# Fitting a minibinder to a Marsarchaeota PIN domain protein

A protein surface that mixes exposed hydrophobic side chains with backbone polar groups and scattered charges poses a chemical problem: a binder has to displace water from the oily parts without leaving polar atoms unpartnered. Here that surface, made of loops, helices and strands, belonged to a ribonuclease PIN domain-containing protein from Candidatus Marsarchaeota.

Target sequence: MRKDEMMKKSHVLVLDTPAIIKGYLQPTFNYTTQLVINEINRIADFDPSYLMALVEVLEFDKDSFNQVKKVAIDSGDFWVLSYTDLSVLALANQLKQQGFFTSVASDDYALLNVANFLGLNALMVTNKKPDFRLIKWRWYCPVCGYKKTLGLKVCPECGSPLKRSPCKL

Starting minibinder, 76 residues: NYGLTHEELVKLFAEVYIRVKEDPDFRQELKDHFARKGLSYDDYLRVKAAGDIPKMIRYFEAIYDFAMEQYKKARQ

Folding the sequences together gives this model.
Amino acid sequence: MRKDEMMKKSHVLVLDTPAIIKGYLQPTFNYTTQLVINEINRIADFDPSYLMALVEVLEFDKDSFNQVKKVAIDSGDFWVLSYTDLSVLALANQLKQQGFFTSVASDDYALLNVANFLGLNALMVTNKKPDFRLIKWRWYCPVCGYKKTLGLKVCPECGSPLKRSPCKL
Amino acid sequence: NYGLTHEELVKLFAEVYIRVKEDPDFRQELKDHFARKGLSYDDYLRVKAAGDIPKMIRYFEAIYDFAMEQYKKARQ
């Protein structure tokens, strides 16, 4: 990669835990959250020092986190994303809003689905090219058919666990 | 860029950053390189810690030049 190509686009890369472990990095402008660092530090038999030499930790703001949460709820992905996953998306969304061309690298399809709805450049870190489609998930009660399930894990009508199914965008 | 692949370039930068952290003489070489470009190593550390990406661009450009100089020396 040429120096001028690297610098001219102001291309920033935000990474989740699997992306860092797999070394899905660029020479500069690699960013993550403290929550990802905490996960990496808990991995047995892994010395992160070499990879972490290239990665900077940034804080994400609550406005960006709330925007990500709203998008993830609307896409139906919120309930399968960890708080760490949401922090990665919040940081990337914040950097995009600051005017950077922002990529997110992950092997988590739900994370990348939300990234695409946010207008981020989603990068899959597997060797296999993904059959990547935008999916919006609907949450419903399989027992009684209740569909007003925003933010719920159990049906408020009958107490049954909620399920998800894909729906058209 | 002397025909380095993406992976080779990433490895080179990691080695430069690690060595700057661990080797005072190598770190002084980077400090001197910054000074020749009108940059301060202490300011670099402050800007990096603050997460000020626009201000980091000049420092990353200088580090790129430094890394290429170190790579060239190693091949001689």

All structures and binding outcomes below were computed, and none was measured in an experiment. Each variant was made from, and compared with, the best design up to that point, called the template. Substitutions always refer to the binder.

## 1. A14I

With A14I, the predicted affinity for the target rose. Alanine, in the binder's first helix, already touched target Y50 and L54, and isoleucine kept both partners, probably filling the space against them more fully. Binder L4 also gained a backbone hydrogen bond with target M1, and binder F13 reached target M6. This variant became the template.

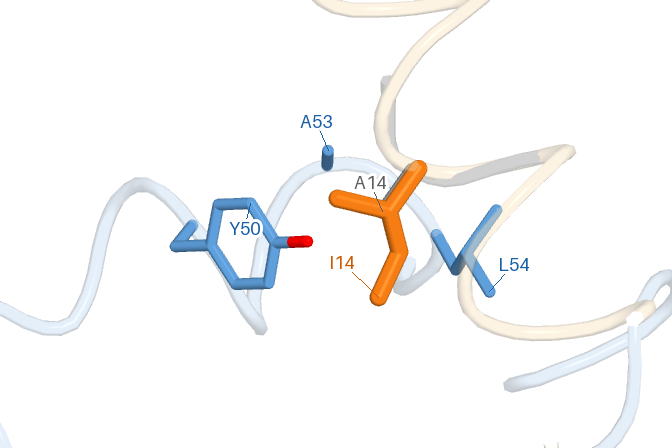
A14I beside target Y50, A53 and L54, with the old side chain in gray, the new one in orange and target residues in blue. These views use one predicted model apiece and draw its polar contacts as dashes; a bond that most other predictions lack is treated as absent in the text.

## 2. K48L

Predicted binding after K48L was far weaker. The lysine, in helix 3, had rested against target E56, whereas the variant could not be placed reliably on the target. Leucine cannot complement a carboxylate, so the loss of a charge partner is a likely explanation. K48 stayed.

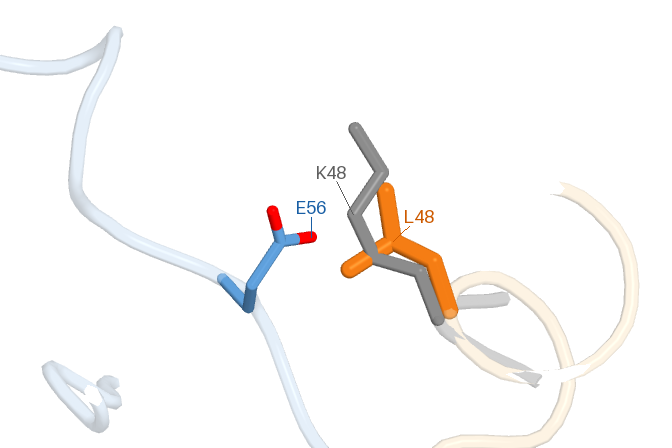
K48L near target E56, with the variant superimposed on the earlier pose.

## 3. H6F and I53H

As for H6F with I53H, the binder was predicted to bind far worse. Binder H6 had touched target M1 and Q26 and hydrogen-bonded to the backbone of target L25, while binder I53, in helix 4, sat among target V12, F29, Y31 and F100. No dependable binding arrangement emerged for the variant. Phenylalanine cannot make that hydrogen bond, and histidine is polar for so oily a patch, so either could have contributed. Neither was kept.

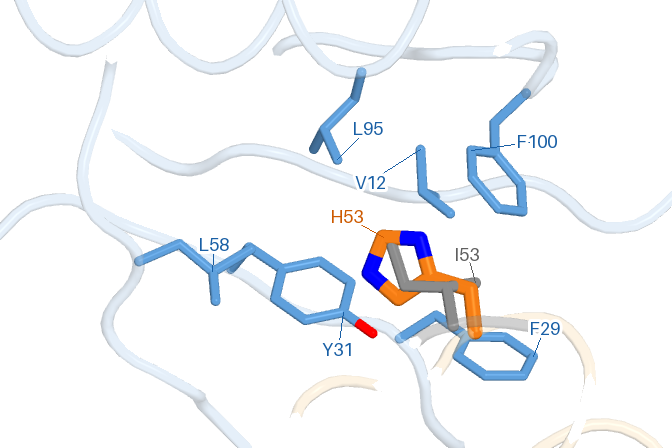
I53H among target V12, F29, Y31, L58, L95 and F100.

## 4. I14L

When I14L was introduced, modelled binding loosened. Leucine retained target Y50 and L54 and added L51, but the binder lost the contacts with target M1 and M6 that had arrived with isoleucine. Because the two residues are isomers, the difference probably lay in where the side chain branched. The template kept I14.

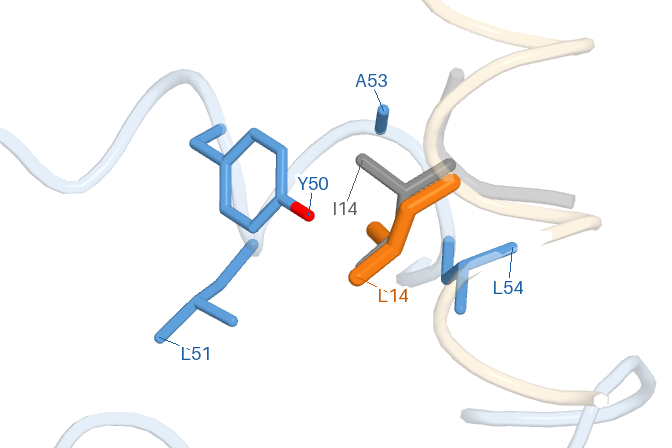
I14L beside target Y50, L51, A53 and L54.

## 5. F60Y

Benchmarked against the template, the F60Y variant ranked higher for predicted binding. The ring, in helix 4, still lay against target M7, T28 and F29, and its new hydroxyl hydrogen-bonded to the F29 backbone, plausibly adding a polar link at no cost in packing. Binder L9 and M56 also gained contacts with target M6 and F29, respectively. Y60 was carried forward.

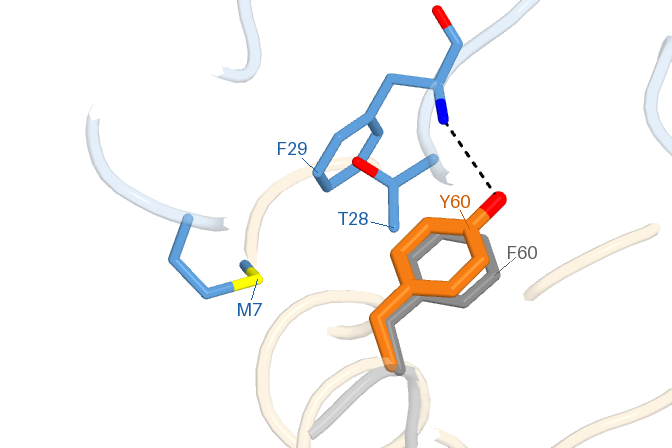
F60Y beside target M7, T28 and F29.

## 6. L4V

The binder carrying L4V roughly matched the template in predicted binding. This loop position bonded to target M1 backbone to backbone with either residue, which may explain why the side chain mattered little. L4 remained.

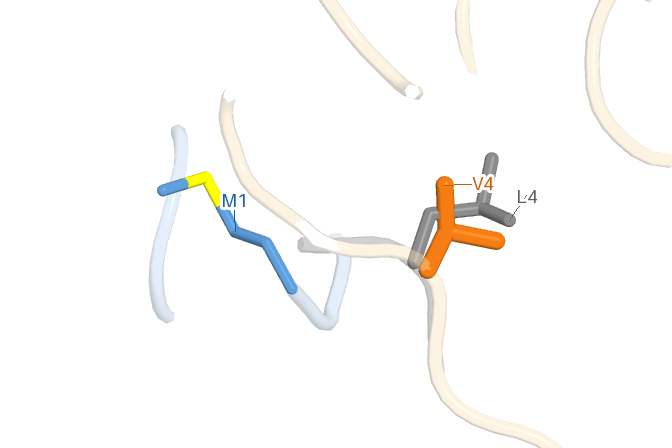
L4V next to target M1.

## 7. V10W and Y17R

With V10W and Y17R, both in helix 1, computed affinity fell sharply. Valine had fitted against target L25, Q26 and P27, whereas tryptophan met target M6, P27 and F132 in a shifted pose. Tyrosine had leaned on target A53 and L54; arginine kept L54 and hydrogen-bonded to the backbones of target P27 and A53. Binder L9 lost target M6 and P27. The bulky indole may have displaced the helix, but the two effects could not be separated. Both substitutions were discarded.

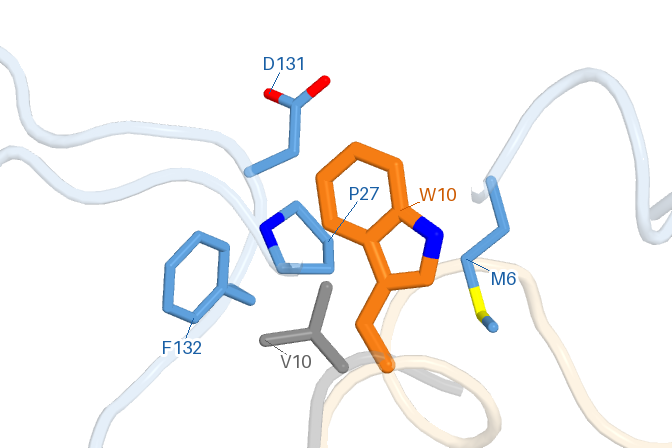
V10W with target M6, P27, D131 and F132, the old binder superimposed on the new pose.

## 8. N1K

Predicted binding after N1K was about the same. Neither residue at the binder's first position held a lasting contact with the target, so the added charge had no evident partner. The template was unchanged.

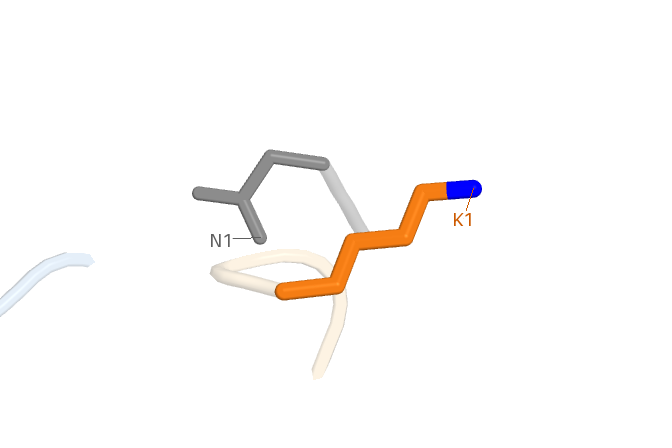
N1K, with the old binder superimposed on the new pose and no target residue near enough to draw.

## 9. F13Y

As for F13Y, the binder ended up with poorer predicted binding. Phenylalanine, in helix 1, had touched target M6 and P27, but tyrosine kept only P27. The binder shifted, and its Y60 and Y64 lost hydrogen bonds to the target backbone. The hydroxyl presumably lacked room or a partner here, unlike at binder position 60. F13 stayed.

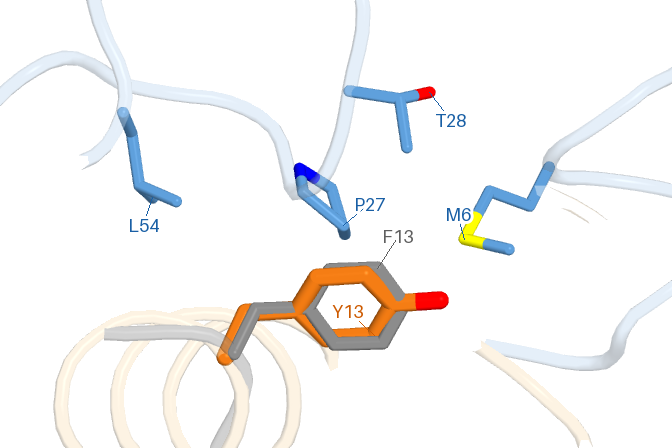
F13Y with target M6, P27, T28 and L54, the old binder superimposed on the new pose.

## 10. Y17A and K48A

Introducing Y17A and K48A gave much looser modelled binding. Binder A17 only grazed target A53 and L54, and binder A48 scarcely reached target E56, where the longer side chains had made contact. The pose also moved. Trimming apparently removed both hydrophobic packing and a favorable charge, though the share of each was unknown. Neither substitution was retained.

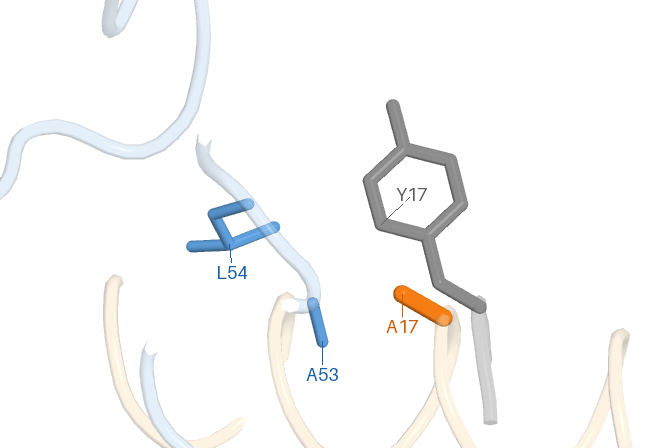
Y17A beside target A53 and L54.

## 11. Y17M and P54R

Compared with the template, the variant with Y17M and P54R ranked higher for predicted binding. Methionine kept target L54 but gave up A53. Arginine, in helix 4, preserved proline's contact with target F100 and added a hydrogen bond to the backbone of target Q98.

The binder settled differently: its F13 gained target T28 and L54, and its I53 gained target L95, while contacts with target M1 were lost. The new bond, the flexible methionine or both may have helped. The pair entered the template together.

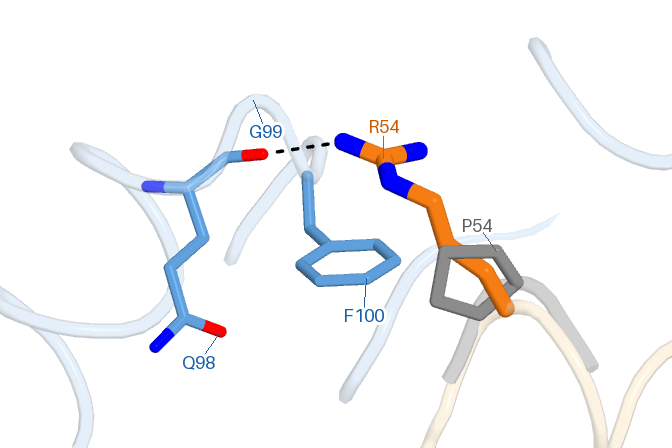
P54R beside target Q98, G99 and F100.

## 12. Y60I

The binder carrying Y60I fell far short of the template in predicted binding. Tyrosine, by now without its hydrogen bond, lay against target T28 and F29. Isoleucine touched both as well as target M7, yet binder I53 lost target L95 and binder I57 lost target F29. A broad ring may have seated helix 4 better than a short, branched side chain could. Y60 stayed.

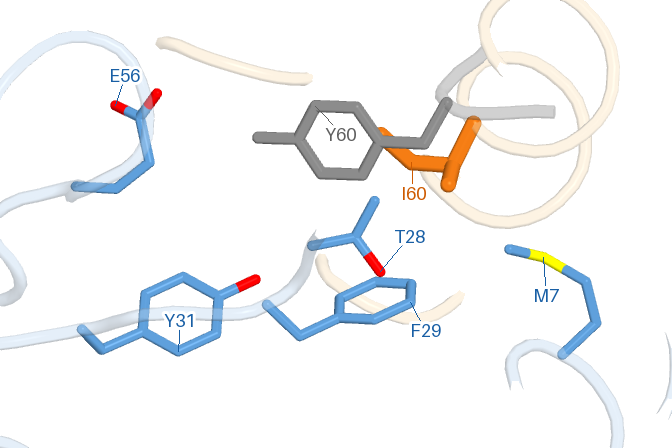
Y60I among target M7, T28, F29, Y31 and E56.

## 13. F13V

With F13V, the expected affinity dropped. Phenylalanine had spanned target P27, T28 and L54, while valine reached only L54, apparently too short to bridge the target's loop and helix. The template kept F13.

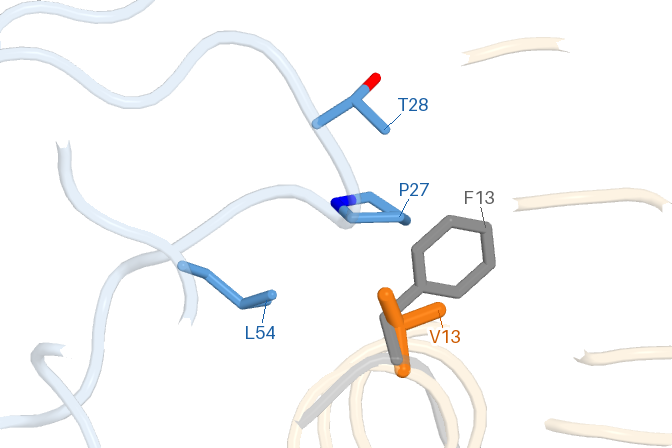
F13V beside target P27, T28 and L54.

## 14. V10I and A67I

Computed binding after V10I and A67I was essentially unchanged. Binder I10 met target L25, Q26 and P27 as valine had, and binder position 67, in helix 4, made no persistent contact either way. Binder H6 and F13 lost contacts with target Q26 and T28, respectively, at no clear cost. Neither substitution was adopted.

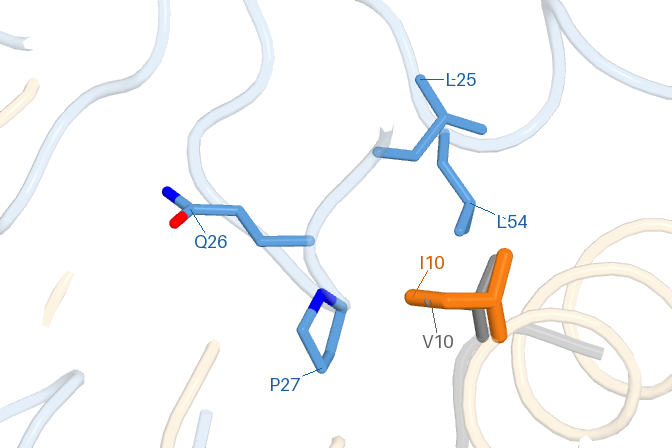
V10I beside target L25, Q26, P27 and L54.

## 15. H6D and Y60R

As for H6D with Y60R, the binder was predicted to bind worse. Aspartate abandoned histidine's partners, target L25 and Q26, and bonded to the backbone of target M1. Arginine touched target M7, T28 and F29 and hydrogen-bonded to T28, but binder I57 lost target F29. The new bonds seemingly did not repay the loss of the histidine, the tyrosine or both. The template stood.

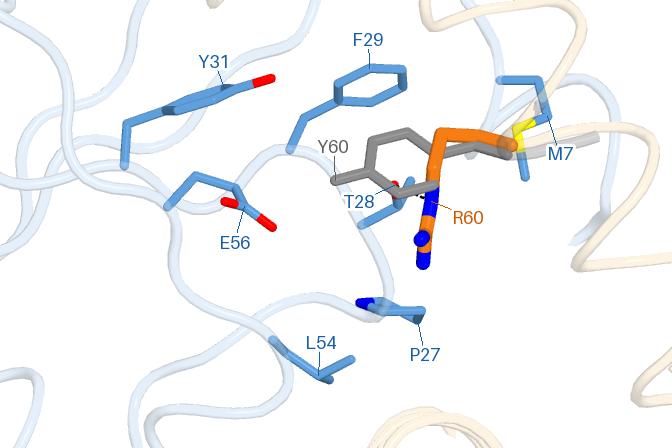
Y60R among target M7, P27, T28, F29, Y31, L54 and E56.

## 16. G51W and E61W

When G51W and E61W were introduced, predicted binding became far looser. Binder W51 lay against target L58, which glycine had hardly reached. Binder W61 kept target M7 but lost glutamate's contact with target K3, and binder I53 lost target L95. Replacing a loop glycine may have strained the backbone, and removing an acid near a lysine may have cost attraction. Both substitutions were dropped.

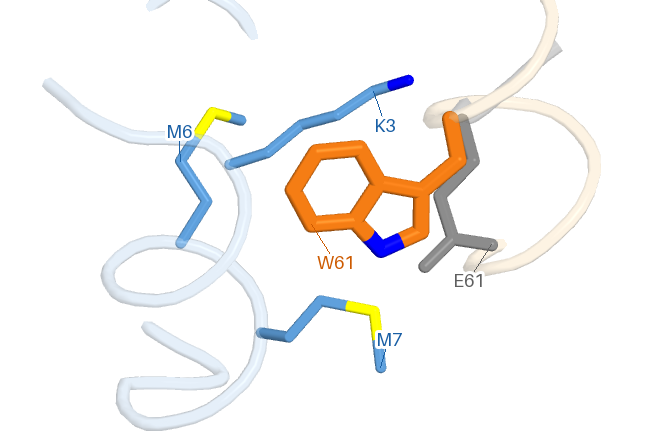
E61W beside target K3, M6 and M7.

## 17. L9D

Set against the template, the L9D variant ranked lower for predicted binding. Leucine, in helix 1, had covered target P27, which aspartate only brushed. A short, charged side chain was probably a poor match for proline's nonpolar ring. L9 remained.

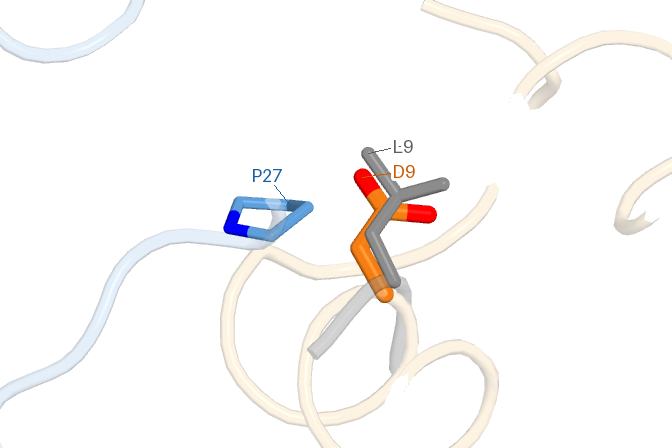
L9D next to target P27.

## What this target wants from a binder

The best design was variant 11, which carried A14I, Y17M, P54R and F60Y. It had a confidently modelled interface and was predicted to bind far better than the starting design.

Final sequence: NYGLTHEELVKLFIEVMIRVKEDPDFRQELKDHFARKGLSYDDYLRVKAAGDIRKMIRYYEAIYDFAMEQYKKARQ

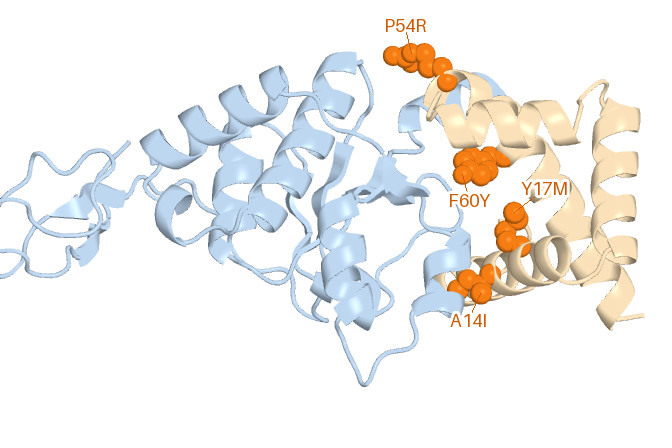
The final complex, with the target in pale blue, the binder in pale orange and side chains that differ from the start as orange spheres.

The predictions favored a largely hydrophobic face on binder helix 1. Binder L9, V10 and F13 covered the target loop around P27, with phenylalanine preferred to tyrosine or valine at position 13. Isoleucine at binder position 14 suited target Y50 and L54 better than alanine or leucine did. On helix 4, binder I53 occupied the hydrophobic patch around target F29 and F100, and binder position 60 favored an aromatic ring, with tyrosine the best residue tried.

Around this core, the predictions favored keeping binder K48 opposite target E56. Support for binder H6 and R54 as partners for the target backbone, and for binder M17, G51, I53 and E61, came from paired substitutions and was less certain. The predictions disfavored shrinking the central aromatic residues, putting charge against target P27 and removing the partner of target E56, and both variants that added tryptophan fared badly. A new contact was no guarantee of better predicted binding when established ones were lost.